A tyrosine on a strand of the target, a META domain-containing protein, sits in the middle of the site this nanobody is modelled to cover. All structures and binding effects here are computed, and only experiments could confirm them.

Target sequence: MASSPIVGVWRVRAEGAPFPYHMFAFHSDGILHQSNPPAGNTTTSDTAGLGVWEDRGGAVKARLEEYRLACHDHSITRGVIELTLSVSHNSFTGTAEFNVYDVDDKHLDGPLYATVEGQKVTLV

Starting nanobody: EVQLVESGGGLVQPGRSLTLSCAASGFTIDSYNMGWYRQAPGKQRELVAAIRKDLTHIADSVKGRFTISRDNAKNSIYLQMNSLRPEDTALYYCAAQGFPGDLRYWGQGTQVTVSS

The predicted pose of the binder on its target:
């Protein structure tokens, strides 16, 4: 884990999303943080994503979770994002699978897929 | 304008097959999460199959019997339904969505009725 090229901070773009820009921080201890827009999206207000990751030699696997407050009826759901990433130098590409669950873990929506790409933040 | 037009529904006997088609206009299907949903009388609408590019999902209730495919040249997706059962009777909808939180676009639906 400490030697994985994924460790660091990344600018991330998800193809097709209405707010497709995120920041990811992959920590060497296997923790992952995702930014979310402060204003939410058109249907939900979301917490920042928190999750875990593992470098499996051929790909980085990650799972992010967030809680979501629905704008129209204030119901609470949990979004689960599963990532499979291929890292090359200071970039990555990959796929995301998104699913929604209620607070009792009943599956409500998904899967939805996106492609993702990242560029590593560097001092230089 | 986004439009989704389903076709291919009908009345069939149990054990037979049907192919549903969904023709899309106003967007390129390759850029969207496309899916088939169904709603039986008195039940909630449920996802049957989804596709984006080469990634596919089939609901457990129909796995092994239904498949989803796309034809980018015709800007269309298809649901192949084999070994149909009475419990597959429903109104089948085509849907398109870019990413979670986007508006989901729906077709008008095509009725599939499976009875002897």
């Amino acid at each position: 884990m400490a030697s994985s090229p994924i460790v660091g901070v990344w600018r991330v773009r998800a193809e097709g999303a209405p707010f497709p820009y995120h920041m990811f921080a992959f920590h060497s201890d296997g923790i992952l943080h995702q930014s979310n827009p402060p204003a939410g999206n058109t249907t939900t207000s979301d917490t920042a994503g928190l999750g875990v990751w593992e470098d499996r030699g051929g790909a980085v696997k990650a799972r992010l979770e967030e809680y979501r407050l629905a704008c129209h009826d204030h119901s609470i759901t949990r979004g689960v994002i599963e990532l499979t990433l291929s890292v090359s130098h200071n970039s990555f590409t990959g796929t995301a699978e998104f699913n929604v669950y209620d607070v009792d873990d009943k599956h409500l929506d998904g899967p939805l897929y996106a492609t993702v790409e990242g560029q590593k933040v560097t001092l230089v | 304008e986004v439009q989704l037009v389903e076709s291919g529904g009908g009345l069939v006997q149990p054990g037979r097959s049907l192919t549903l088609s969904c023709a899309a206009s106003g967007f390129t299907i390759d850029s969207y999460n496309m899916g088939w949903y169904r709603q039986a009388p008195g039940k909630q609408r449920e996802l049957v199959a989804a596709i984006r590019k080469d990634l596919t999902h089939i609901a457990d209730s129909v796995k092994g019997r239904f498949t989803i495919s796309r034809d980018n040249a015709k800007n269309s997706i298809y649901l192949q339904m084999n070994s149909l059962r009475p419990e597959d009777t429903a109104l089948y909808y085509c849907a398109a969505q870019g990413f979670p939180g986007d508006l989901r676009y729906w077709g008008q639906g095509t009725q599939v009725t499976v009875s002897s």

Residues are numbered sequentially along each chain, without an antibody scheme. At the start, the binder's N33 in CDR1 and R52 and L55 in CDR2 surround that tyrosine, target Y113, while CDR3 reaches target L112 and the nearby loops.

## Trial 1

If L55→V and G101→L went into the binder, would the complex be more or less stable? Much less stable, by prediction. Binder L55 rests against target T95 and Y113, while G101 grazes the target loop from N41 to T43. The variant cannot be placed reliably. Valine may fall short or leucine may crowd the loop, and neither is kept.

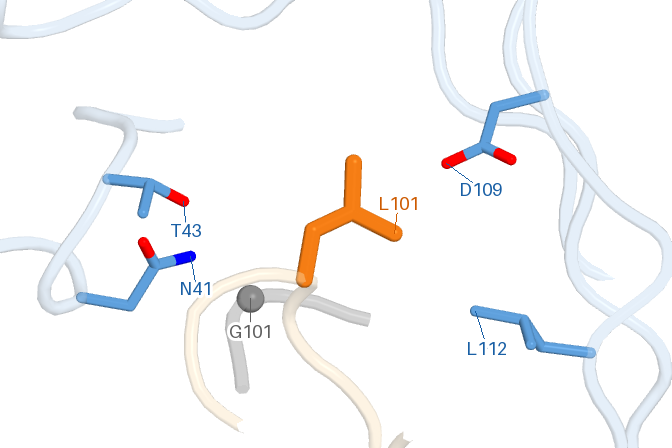
Binder G101→L is overlaid on the earlier pose, with the old residue gray, the new one orange, and target N41, T43, D109 and L112 blue. Throughout, dashed lines are the polar contacts of just the one model drawn; only those that persist from model to model count as bonds in the text.

## Trial 2

Are N33→M and R52→H a good or bad idea for binding? A bad idea; predicted binding drops sharply. Both original residues hydrogen-bond to the backbone of target Y113. Losing those bonds could explain why the variant finds no dependable pose, and the starting design stays.

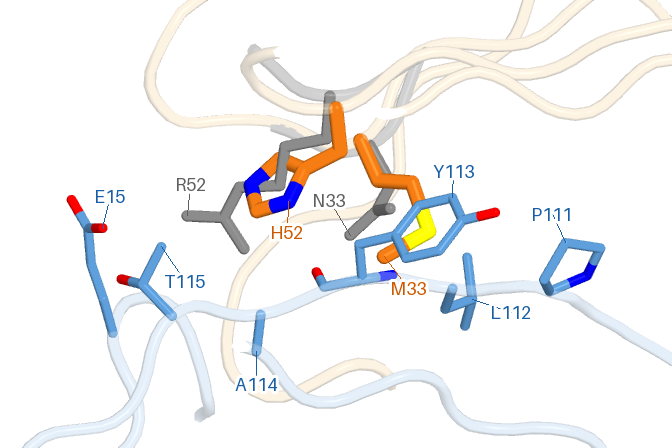
Binder N33→M and R52→H are overlaid on the earlier pose near target L112, Y113 and A114.

## Trial 3

Should the pair L55→F and F99→V be avoided? Yes, computed binding falls steeply. Binder F99 lies against target A17 and A114, small residues that leave room for a ring. Valine may leave that space empty, or F55 may crowd target Y113, but the modelled complex is too uncertain to tell.

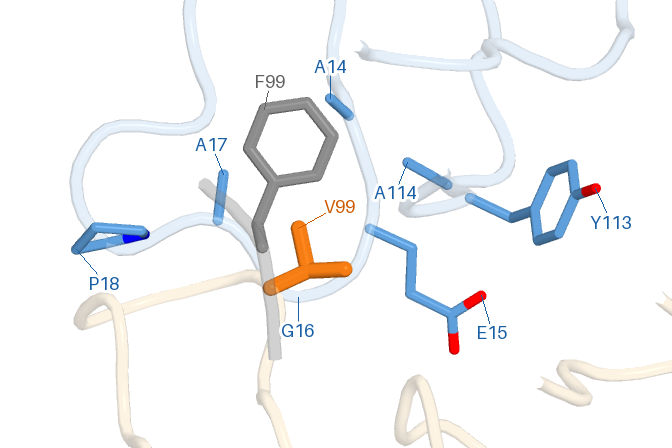
Binder F99→V is overlaid on the earlier pose near target A17, P18 and A114.

## Trial 4

Tighter or looser binding after R52→F and D102→P? Tighter, as predicted for the pair, and both carry forward. Binder F52 gives up arginine's backbone hydrogen bond but lies against target Y113 and A114, a surface that plausibly suits a ring. Position 102 moves from target P18 to T43. Elsewhere, binder S31 gains a hydrogen bond to target E15 and K53 meets target T115, while CDR3 loses some packing.

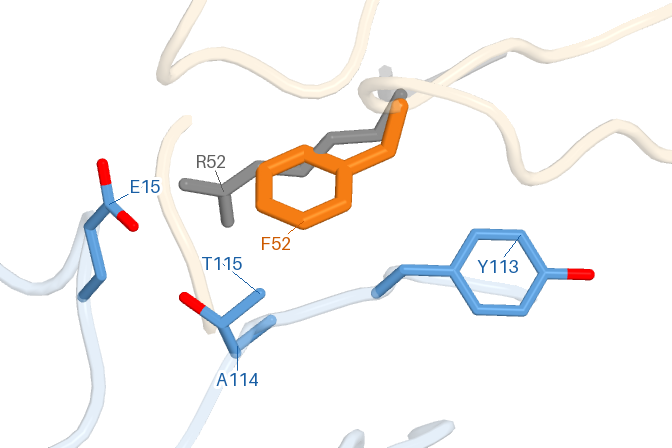
Binder R52→F is shown with target E15, Y113, A114 and T115.

## Trial 5

Would N33→F and F99→W make the complex more or less stable? Far less stable in the model, with no trustworthy pose. In the best design so far, binder F99 nestles among target F98, L112, Y113 and A114, and its backbone hydrogen-bonds to that of target G16 and A17. Tryptophan may disturb this fit, and the F33 side chain cannot replace asparagine's hydrogen bond.

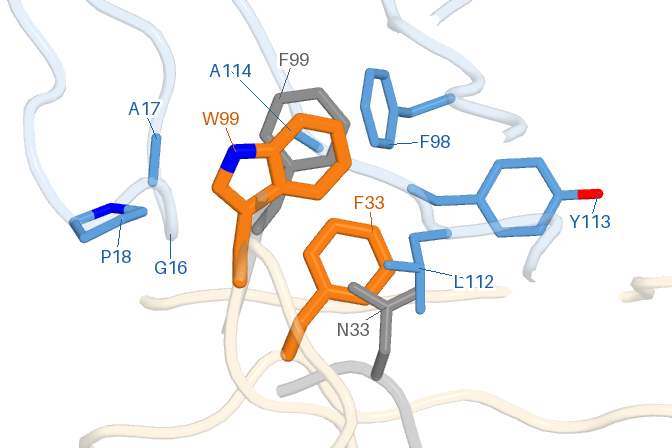
Binder N33→F and F99→W appear with target G16, A17, F98, L112 and Y113.

## Trial 6

N33→L with P102→S: good idea or bad? Bad; binding is expected to weaken greatly, and the binder's placement becomes uncertain. Leucine is close to asparagine in size but lacks the amide to bond with the backbone of target Y113. Serine may also loosen CDR3 where P102 meets target T43.

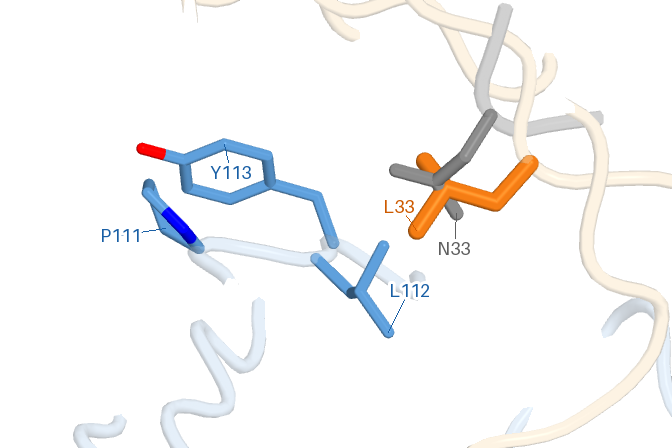
Binder N33→L is shown with target P111, L112 and Y113.

## Trial 7

Should N33→I with P100→F be avoided? Yes, predicted binding is far weaker. Isoleucine puts a branched, nonpolar group at a hydrogen-bonding position, and phenylalanine replaces a compact, rigid proline resting on target F98. No reliable pose emerges, and either edit could be responsible.

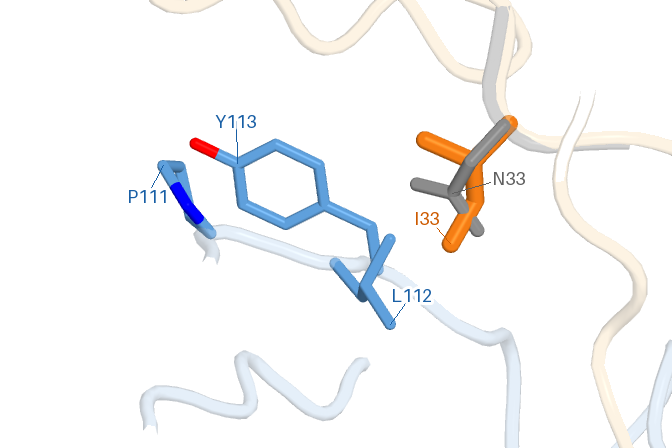
Binder N33→I is overlaid on the earlier pose near target P111, L112 and Y113.

## Trial 8

Is binding tighter or looser after K53→R and L55→H? Looser, by prediction. Binder K53 forms a salt bridge with target E15 and leans on T115. Arginine keeps the charge yet loses the bridge and only brushes T115, which suggests that shape matters too. Binder H55 retains leucine's contacts with target T95 and Y113, but S31 loses its bond to target E15.

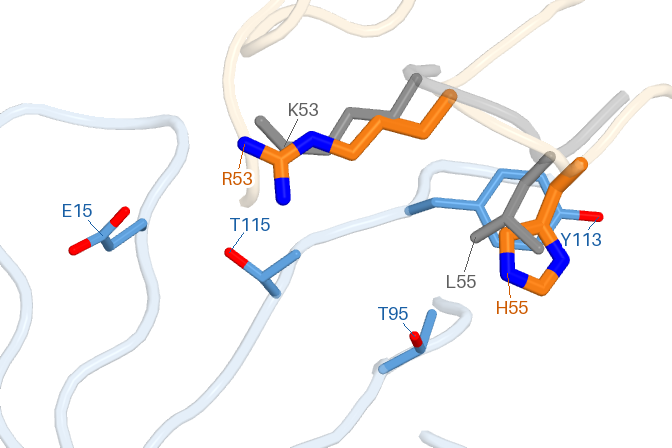
Binder K53→R and L55→H appear with target E15, T95, Y113 and T115.

## Trial 9

With N33→L and F99→Y, would the complex be more or less stable? Much less stable, as computed, and without a convincing pose. Leucine again removes the amide facing target Y113. Tyrosine adds a hydroxyl to the largely nonpolar surroundings of binder F99, though its own effect cannot be separated.

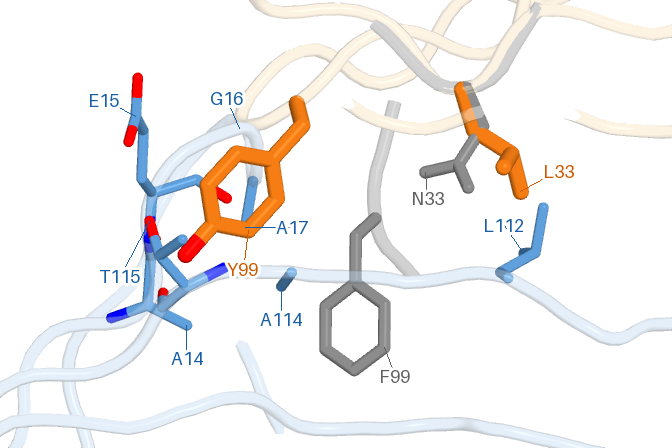
Binder N33→L and F99→Y are overlaid on the earlier pose near target G16, A17, L112 and A114.

## Trial 10

Is it a good idea to combine N33→D and R104→P? No; predicted binding drops steeply, leaving the pose unresolved. Aspartate resembles asparagine, but its charged side chain cannot donate a hydrogen bond to the target backbone. Proline removes the charge that pairs binder R104 with target D109 and may also bend CDR3.

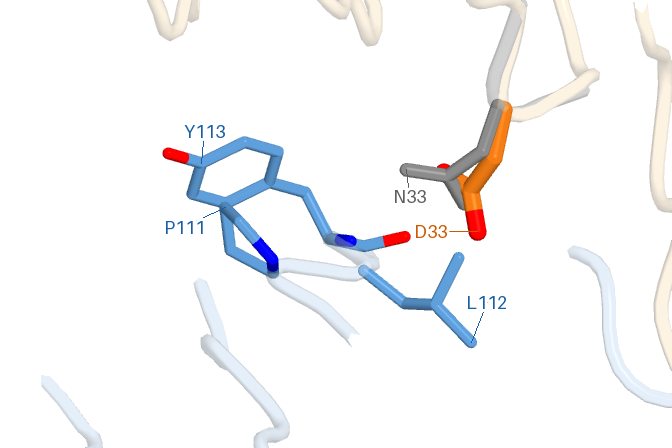
Binder N33→D is overlaid on the earlier pose near target P111, L112 and Y113.

## Trial 11

Should S31→R and H57→Y be avoided? Not necessarily; together they are predicted to be neutral. Binder R31 replaces a hydrogen bond to target E15 with a salt bridge, but approaches the positive target R13. Binder Y57 keeps histidine's contact with target P111 and adds Y113. Repulsion may offset these gains, and neither edit is kept.

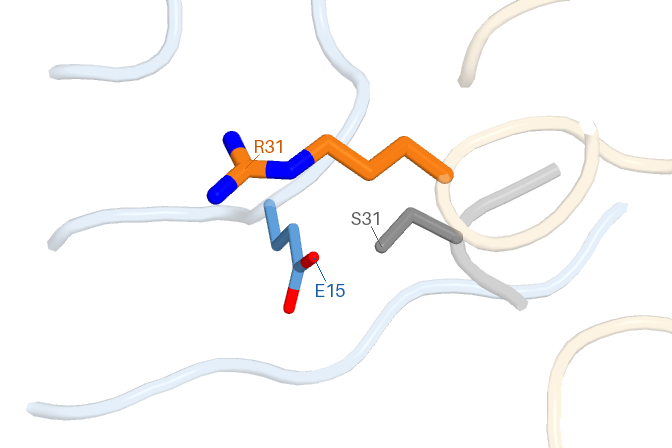
Binder S31→R is shown with target E15.

## Trial 12

Tighter or looser after L55→G and G98→Y? Far looser in the prediction, with no settled placement. Glycine removes the side chain covering target T95 and Y113. Binder G98 only skims target G16 and L112, but a bulky ring there may crowd the site or reshape CDR3.

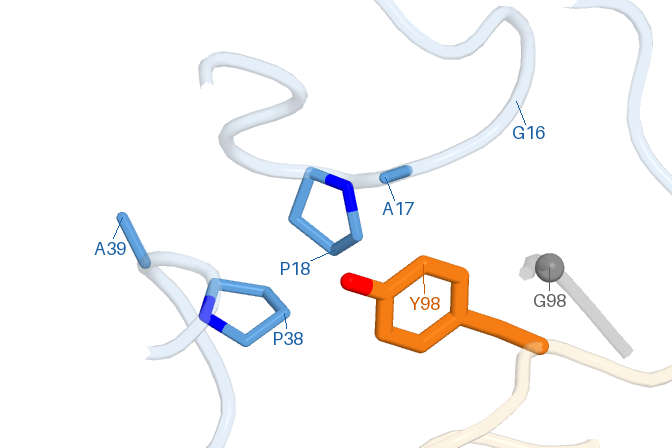
Binder G98→Y is overlaid on the earlier pose near target G16, A17, P18 and P38.

## Trial 13

If G98→K and P102→Y went in, would the complex be more or less stable? More stable, by prediction, making this the best design so far. Binder Y102 trades proline's contact with target T43 for packing against A17 and P18 and a hydrogen bond to the G16 backbone. Binder F99 also gains contact with A17 and P18, while K98 merely grazes G16. Better coverage of this target loop may outweigh the lost bonds from binder S31 and K53 to target E15.

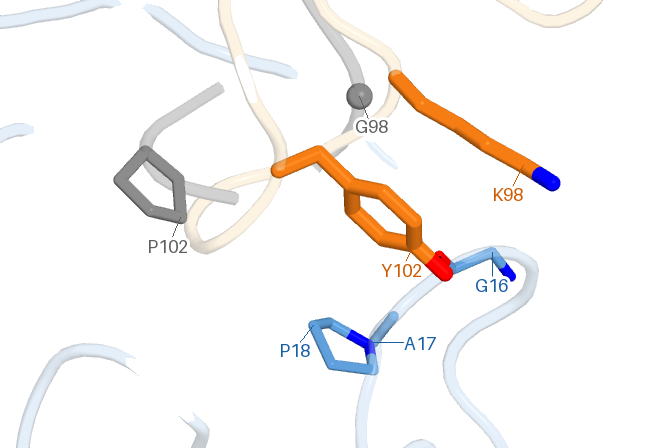
Binder G98→K and P102→Y appear near target G16, A17 and P18, with the old binder overlaid on the new pose.

## Trial 14

F52→W plus R104→K: good or bad for binding? Bad; computed affinity drops. Binder W52 keeps phenylalanine's contacts, reaches target T95 and hydrogen-bonds to the Y113 backbone, while K104 preserves the salt bridge to target D109. Binder L55 loses target T95, perhaps displaced by the larger ring, but the contacts do not clearly explain the decline.

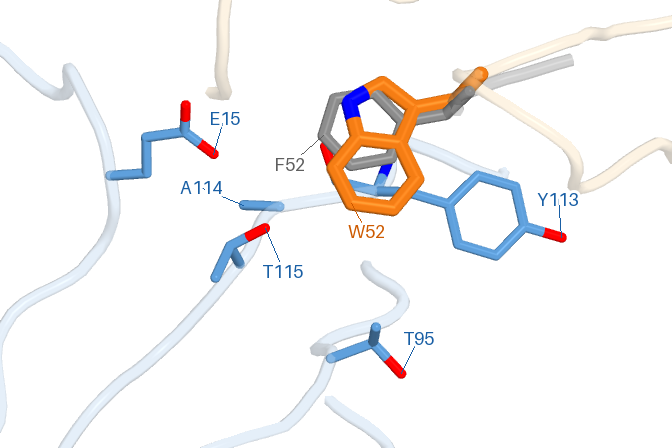
Binder F52→W is shown with target T95, Y113, A114 and T115.

## Trial 15

Should F52→Y and Y102→G be avoided? No, they boost predicted binding, and both carry forward. Binder Y52 still lies against target Y113 and A114 and now hydrogen-bonds to the backbone and side chain of T115. Binder K53 bonds to that threonine too. G102 has no lasting target contact, so the new bonds may more than repay the loss of Y102 against the target loop, though glycine's flexibility could also help.

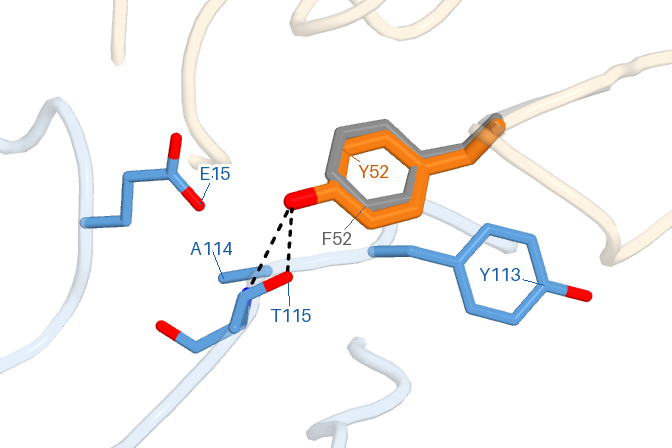
Binder F52→Y is shown with target Y113, A114 and T115.

## Trial 16

Does binding get tighter or looser with Y52→I and Q97→F? Much looser, as modelled, and the pose is unreliable. Isoleucine has neither the ring that covers target Y113 and A114 nor a hydroxyl for T115. Phenylalanine may also be too bulky where binder Q97 meets target L112.

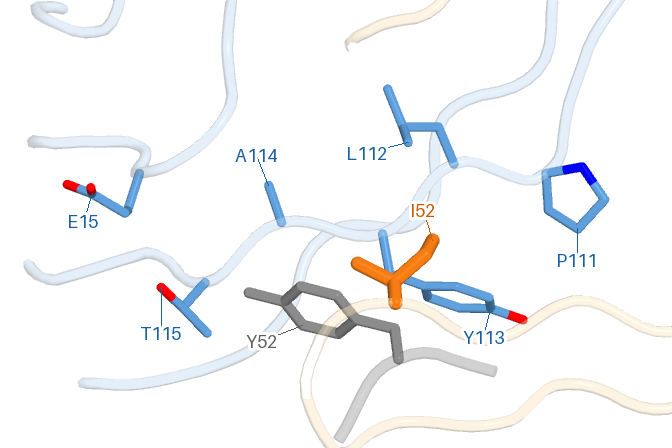
Binder Y52→I is overlaid on the earlier pose near target Y113, A114 and T115.

## Trial 17

Would Q97→W and R104→H leave the complex more or less stable? Far less stable, by prediction. Binder W97 still touches target L112, but the shorter, mostly neutral H104 loses the salt bridge to target D109. Binder F99 also loses packing against target G16 and A17, and K53 its bond to target T115, suggesting a wider shift.

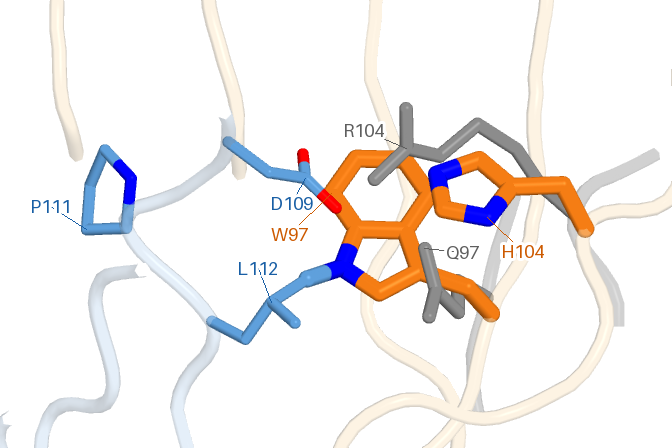
Binder Q97→W and R104→H appear with target D109, P111 and L112.

## Trial 18

Are K53→H and L55→Y a good idea or a bad one? A bad one; expected affinity falls. In the best design so far, binder K53 again forms a salt bridge with target E15, alongside its hydrogen bond to T115. Histidine makes neither. Binder Y55 keeps leucine's contacts with target T95 and Y113, so losing lysine seems the likelier cause.

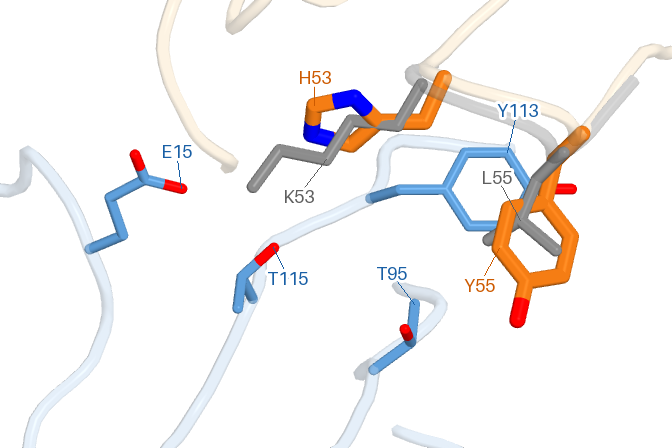
Binder K53→H and L55→Y appear with target E15, T95, Y113 and T115.

## What does this target want?

The best design overall comes from trial 15 and differs from the start by R52→Y, G98→K and D102→G. It is predicted to bind far better, and its interface is modelled with confidence.

Final nanobody: EVQLVESGGGLVQPGRSLTLSCAASGFTIDSYNMGWYRQAPGKQRELVAAIYKDLTHIADSVKGRFTISRDNAKNSIYLQMNSLRPEDTALYYCAAQKFPGGLRYWGQGTQVTVSS

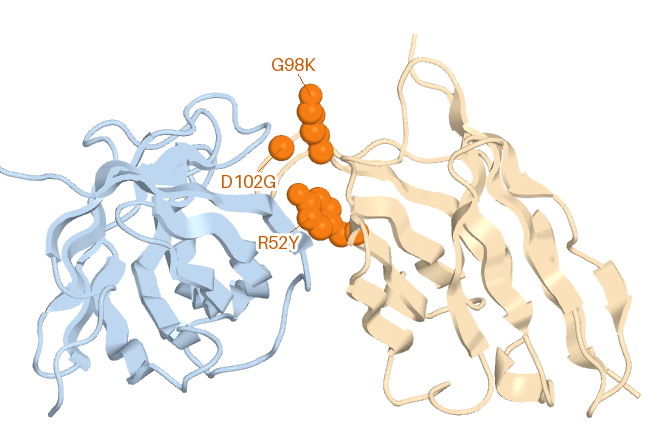
The final complex shows the target in pale blue and the binder in pale orange, with side chains changed from the start as orange spheres.

The predictions favor a binder that both covers and hydrogen-bonds to the target strand from L112 to T115. Tyrosine at binder position 52 does both, as does the small amide of N33. Every variant replacing N33 fares far worse, although each carries a second edit. Binder L55 adds nonpolar packing against target T95 and Y113, while H57 and Q97 rest on target P111 and L112, respectively.

In CDR3, the favored arrangement sets the ring of F99 between target A114 and the loop around A17, with compact P100 against target F98, L112 and Y113. Long, positive side chains at binder positions 53 and 104 pair with target E15 and D109. Position 102 needs no steady contact of its own.

The predictions argue against nonpolar or acidic replacements for binder N33, shrinking L55, resizing F99, placing large rings at position 97, and giving up K53 or R104. Because the edits come in pairs, each of these cautions is an inference.